# Fitting a nanobody to an RNA 2'-phosphotransferase

How do you grip a surface that is part grease and part charge? This site on a Paenibacillus RNA 2'-phosphotransferase mixes aliphatic side chains with glutamines, an arginine and an aspartate. A binder has to cover the nonpolar parts without leaving polar groups buried and unpaired.

The target: MDKKTELSLSKFISKVLRHEAKRFGLDQDEDNFVNLTQFIQVIRQEFTGSASIVDIQYLLTSSEKQGIKRFQIEGDKVRATYKHTWKKGKQLNDNFTNDEL

The starting nanobody: QVQLVESGGGLVQAGGSLRLSCAASGSISSADYVGWYRQAPGKQRELVATIFGIGFETYADSVKGRFTISRDNAKNTVYLQMNSLKPEDTAVYYCRHTSFSGLPAEDYWGQGTQVTVSS

The predicted pose of the binder on its target:
Amino acid sequence: MDKKTELSLSKFISKVLRHEAKRFGLDQDEDNFVNLTQFIQVIRQEFTGSASIVDIQYLLTSSEKQGIKRFQIEGDKVRATYKHTWKKGKQLNDNFTNDEL
Amino acid sequence: QVQLVESGGGLVQAGGSLRLSCAASGSISSADYVGWYRQAPGKQRELVATIFGIGFETYADSVKGRFTISRDNAKNTVYLQMNSLKPEDTAVYYCRHTSFSGLPAEDYWGQGTQVTVSS
Repeated sequence: MDKKTELSLSKFISKVLRHEAKRFGLDQDEDNFVNLTQFIQVIRQEFTGSASIVDIQYLLTSSEKQGIKRFQIEGDKVRATYKHTWKKGKQLNDNFTNDEL
Repeated sequence: QVQLVESGGGLVQAGGSLRLSCAASGSISSADYVGWYRQAPGKQRELVATIFGIGFETYADSVKGRFTISRDNAKNTVYLQMNSLKPEDTAVYYCRHTSFSGLPAEDYWGQGTQVTVSS
């Protein structure tokens, strides 16, 4: 996967999880998690570039900003993180919208 | 006809160990997501352990440090090593296999294997 596609895919994943989950039929729970397999299906259906499952997995598990993972997988669910998500052992704080990663 | 077949369940005393196997039969795409779930009588099915893609493993808090998920891609088989078993681990254990190679995704569940842990 080239760098241009990687950036585009990373931005699309972030947009869906942070801003457009409902638009794509993904139900977020009270901690902003959506179902992992449904999410991957949405990305496979809706991303306009070529993205393998290996590429999606890599981004979901390894993508960082400022040394902080941008996404979190727990079992069969996934969410985007914010700077405070990891501090709490997970701190969640809705008034820090400018903390997007 | 794709089938997931669990095996390795049974009766064991508390503190004991079991190894569950989940073998996929038939013409099945390689799994991108595999997992073990369990359901005790009168309870909702709960996630136990998963592997997503290449070696990203997760565990329910109740089993961390005691259970280990693994896979053998050459045999198309997923394992759950269960150590230090407790009566609370008594349940029917189900394996799950998801492939995203097609649209829609291929999502398969096994029929379950009973694990009973006596005190």

Numbering runs sequentially along each chain, without an antibody scheme. All structures and effects on binding here are a model's predictions, not measurements.

At the start, the nanobody's F100 lies against the target's helical T37, I40 and I53. Nanobody F52 spans the helices and the target's strand residue I73, while nanobody Y33, Y37 and T50 meet the target's G75–D76 loop. Each step mutates the best design so far and is compared with it.

## The aromatics of CDR3 and CDR2

Is there any binding penalty from F100I with P104R?

Result: Yes, a large predicted penalty. F100 covers the target's T37, I40 and I53, while P104 only grazes Q41. The variant cannot be placed reliably. A branched isoleucine may be a poor substitute for the flat ring, but losing proline's rigidity could also matter.

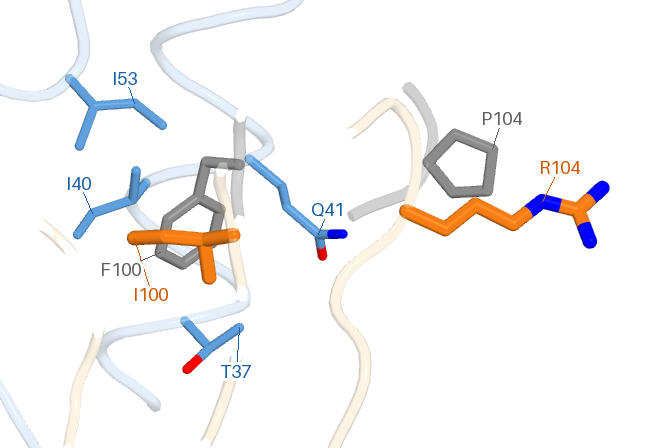
F100I and P104R near target T37, I40, Q41 and I53, with old side chains gray, new ones orange and target residues blue. The close-ups each come from a single predicted structure, whose polar contacts are dashed; the discussion ignores those that don't recur across predictions.

What do F52L and G53P do to binding?

Result: Decline, the model predicts. F52 reaches the target's L36, I40, Q57, L60 and I73, whereas leucine only skims that area. P53 settles against target Q57, but the hydrogen bond from nanobody R96 to target T37 disappears. Either mutation could be responsible.

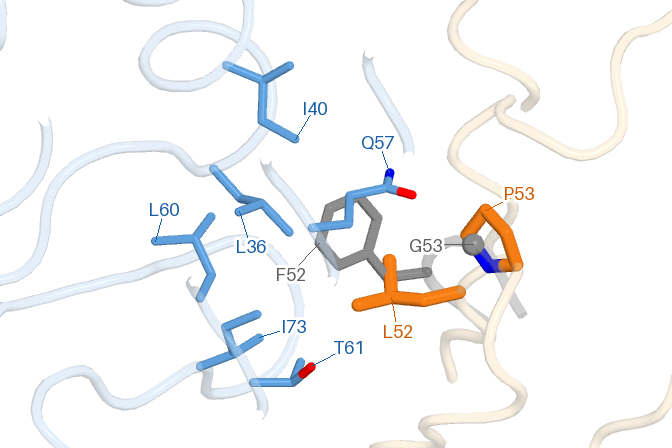
F52L and G53P beside target L36, I40, Q57 and I73.

Are D32V and F100S likely to hurt the interaction?

Result: Yes, they probably hurt it badly. D32 in CDR1 normally shares the target's I53 with F100, and with both changed no dependable pose emerges. Small, polar serine plausibly leaves the nonpolar patch uncovered, though valine's part is unknown.

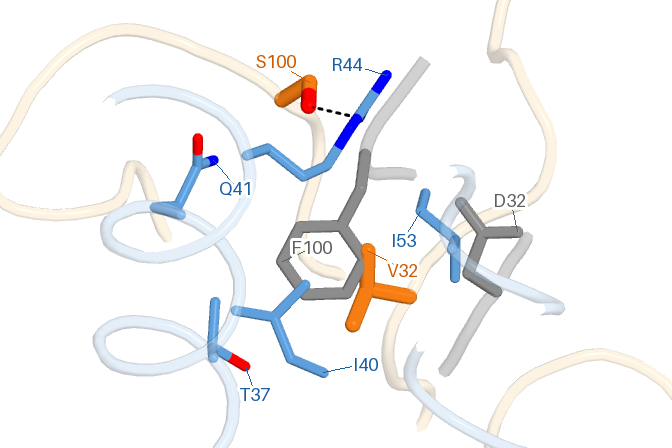
F100S and D32V near target T37, I40 and I53.

## CDR1 and CDR3 across the helices

If the Y33L, L103E variant were built, would it beat the best design so far?

Result: Most likely, yes. Tyrosine in CDR1 touches the target's L36, T37 and D76, while leucine keeps only L36. In CDR3, E103 trades leucine's contact with target R44 for a loose approach to Q41, R44 and Q45. Nanobody A31 gains a backbone hydrogen bond to target Q57. An acid near arginine may help, but the credit cannot be split. Both mutations carry forward.

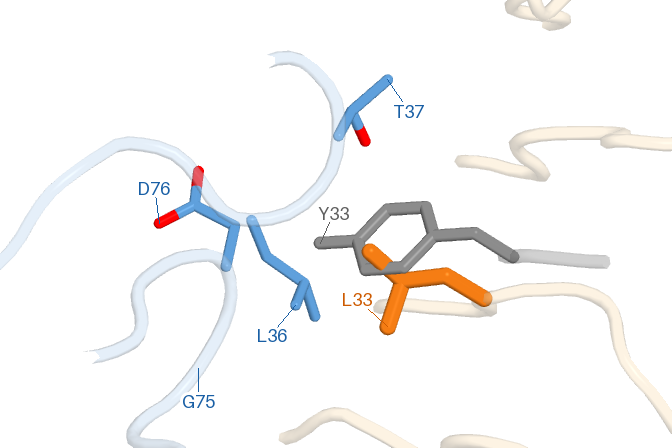
Y33L among target L36, T37, G75 and D76.

What happens to binding with L33R and G102D?

Result: It probably deteriorates sharply. R33 keeps the target's L36, hydrogen-bonds to the G75 backbone and forms a salt bridge with D76. D102 preserves glycine's backbone bond to target R44. However, nanobody T50 and F52 lose contacts, so the new charge pair may come at the expense of fit.

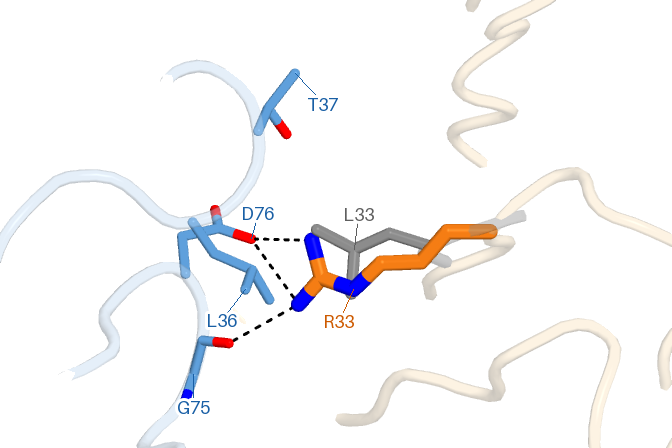
L33R beside target L36, G75 and D76.

Would A31N with F100T be a step backward?

Result: Yes, predicted binding worsens greatly. A31 and F100 both touch the target's I53, and the variant has no trustworthy pose. Threonine, like serine, probably offers too little nonpolar surface, although asparagine may contribute.

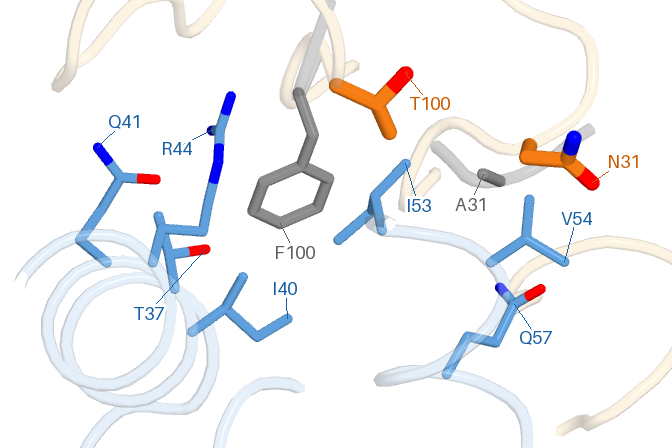
F100T and A31N overlaid on the earlier pose, near target I40, I53 and Q57.

Do L33F and E103Y carry a binding penalty?

Result: None is predicted, and no bonus either. F33 extends beyond the target's L36 to T37, G75 and D76, and Y103 rests against Q41 and Q45. The added contact brings no clear gain, so L33 and E103 stay.

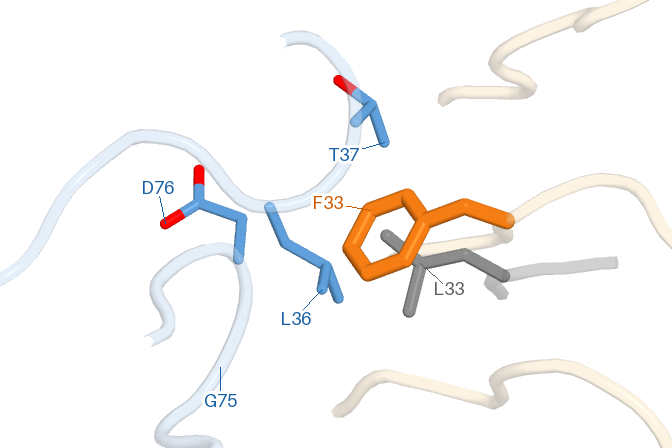
L33F against target L36, T37, G75 and D76.

Which word describes binding with F100L and P104S?

Result: Decline, as computed. L100 keeps the ring's partners on the target and adds Q41, which S104 brushes just as proline does. The contacts don't explain the drop; a less snug fit or a floppier loop might.

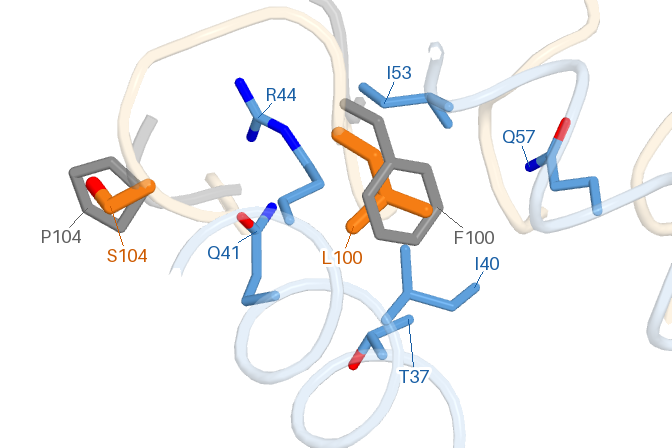
F100L and P104S near target T37, I40, Q41 and I53.

Might L33T, T58S and E103P harm the interaction?

Result: Yes, they likely do. T33 loses hold of the target's L36. S58 in CDR2 keeps threonine's hydrogen bond to the target's G75 backbone but gives up I73. P103 stays loosely near target R44, while nanobody G102 loses its backbone bond to that arginine, perhaps because proline reshapes the loop.

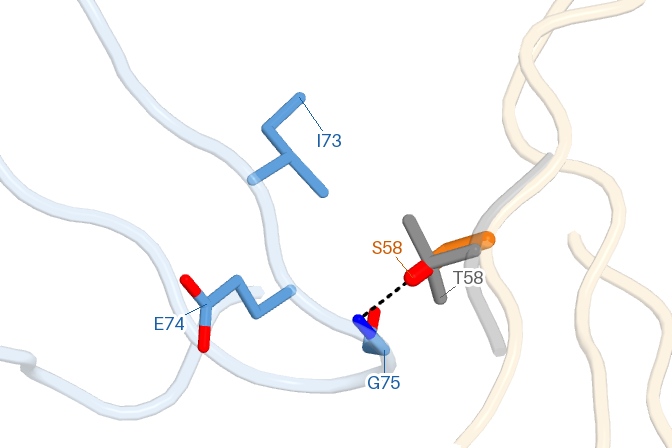
T58S beside target I73, E74 and G75.

Would a variant with L33I, F100R and P104E outdo the best design so far?

Result: Probably not; it would fall far short. The model finds no convincing placement. Isoleucine is a modest change against the target's L36, but R100 would bring positive charge to a greasy patch near target R44, and E104 removes a proline. Any of them could contribute.

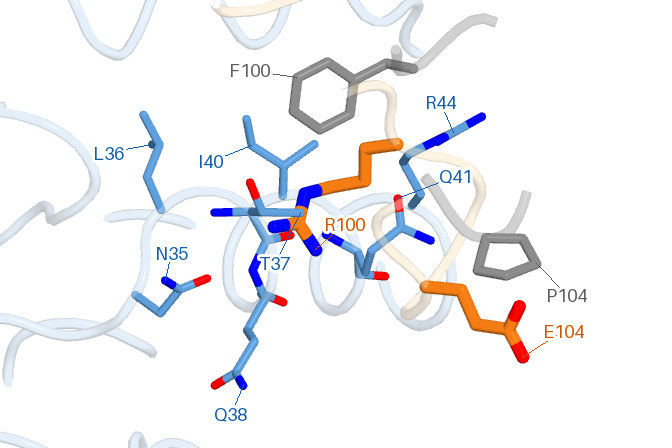
F100R and P104E overlaid on the earlier pose, near target T37, I40, Q41 and R44.

## CDR2, the target's loop and the neighboring helices

How does binding respond to T50N and F56L?

Result: It probably deteriorates a great deal. T50 sits against the target's G75, whereas asparagine makes only glancing contact with G75 and D76. L56 still meets the target's T61 and I73, though perhaps less fully than a ring. These small contact changes hardly explain so large a loss.

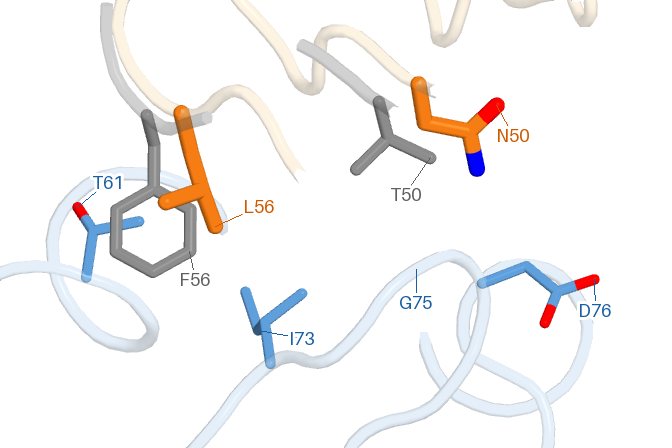
F56L and T50N near target T61, I73, G75 and D76.

Would S30H with T58S set this binder back?

Result: No, it is a predicted step forward. S30 only grazes the target's Q57, and histidine finds no lasting partner. S58 again keeps the G75 backbone bond and releases I73. Nanobody Y37 and L47 regain target D76, and nanobody D32 replaces A31 in bonding to Q57. A subtle reseating may explain the gain, though neither mutation is isolated. Both carry forward.

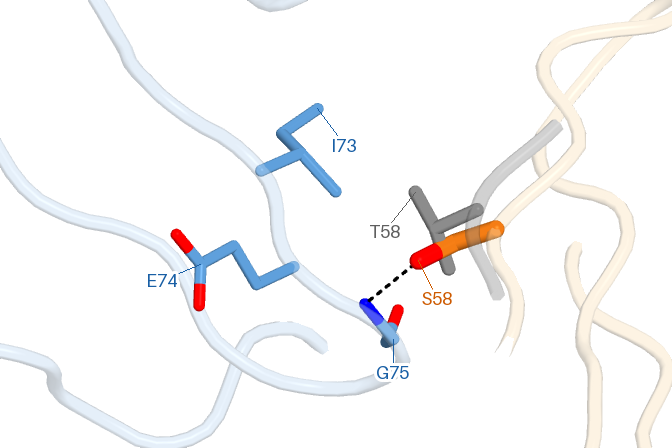
T58S next to target I73, E74 and G75.

Is there a binding cost to A31D, F52L and F100W?

Result: None; the model predicts a bonus. Unlike alanine at this stage, D31 touches the target's I53 and bonds through its backbone to Q57. W100 covers much the same patch as phenylalanine and adds a hydrogen bond to the target's T37 backbone, something an indole NH can supply. L52 gives up the ring's broad reach and keeps only target Q57, which now also bonds to the backbones of nanobody G53 and I54. F52L fared worse alongside G53P, so context seems to matter. All three carry forward.

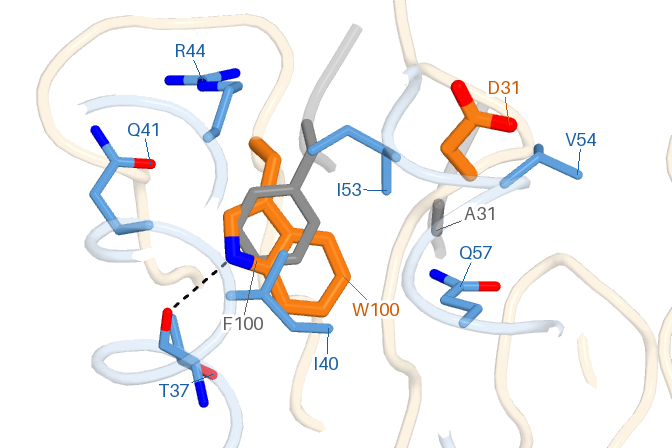
F100W and A31D near target T37, I40, I53 and Q57.

What follows for binding from S58L and E103G?

Result: Decline, predicted to be steep. No reliable pose remains. Leucine lacks the hydroxyl that suits the target's G75 backbone, and glycine removes the salt bridge that E103 by now makes with target R44. Either loss could matter.

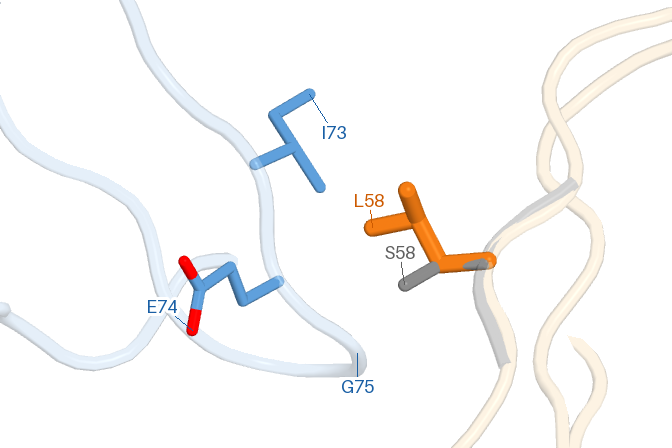
S58L overlaid on the earlier pose, beside target I73, E74 and G75.

Should we expect L52N and S58T to hurt the interaction?

Result: Yes, probably severely. N52 still touches the target's Q57, and T58 keeps the G75 bond while regaining I73. Yet hydrogen bonds vanish from nanobody Y37 to target D76, T50 to G75, and I54 to Q57. Threonine served in earlier designs, so the polar N52 is a suspect, though unproven.

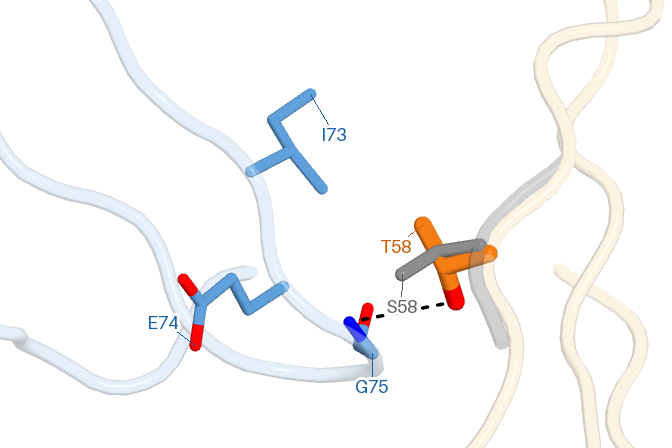
S58T beside target I73, E74 and G75.

If built, would the I54G, W100F variant beat the best design so far?

Result: Probably not; it would fall short. Nanobody I54 lies against the target's V54, Q57 and T61, while glycine merely brushes Q57. F100 keeps the nonpolar patch but loses the bond to the target's T37 backbone. Both losses plausibly count.

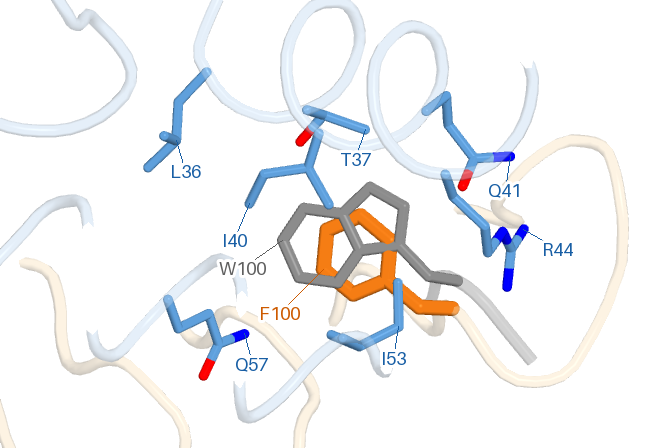
W100F against target T37, I40 and I53.

## What this target wants from a binder

The best design overall carries S30H, A31D, Y33L, F52L, T58S, F100W and L103E. It is predicted to bind far better than the start, with a confidently modelled interface.

Its sequence: QVQLVESGGGLVQAGGSLRLSCAASGSISHDDLVGWYRQAPGKQRELVATILGIGFESYADSVKGRFTISRDNAKNTVYLQMNSLKPEDTAVYYCRHTSWSGEPAEDYWGQGTQVTVSS

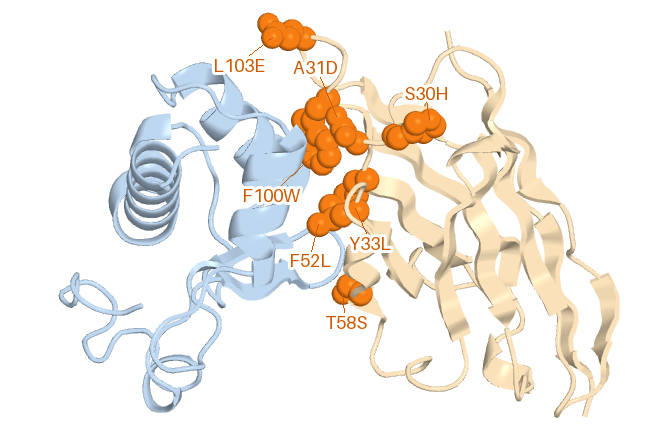
The final complex, with the target pale blue, the nanobody pale orange and side chains changed from the start as orange spheres.

The predictions favor a large aromatic at nanobody position 100, over the target's T37, I40 and I53, with tryptophan adding a hydrogen bond. Nearby, they favor E103 pairing with target R44, which also bonds to the CDR3 backbone.

In CDR2, they favor nonpolar L52, I54 and F56 along the target's Q57, T61 and I73, with backbone groups at nanobody 31, 53 and 54 satisfying Q57. At the target's loop, the small hydroxyl residues T50 and S58 suit the G75 backbone, while nanobody Y37 and R96 engage D76. Position 33 appears to accept leucine or phenylalanine.

Since mutations always came in groups, the warnings are inferences. The predictions disfavor nonaromatic residues at 100, replacing P104, bulk at 58, glycine at 54 and asparagine at 50 or 52. They also caution against chasing extra contacts, even a salt bridge from position 33, when the surrounding fit loosens.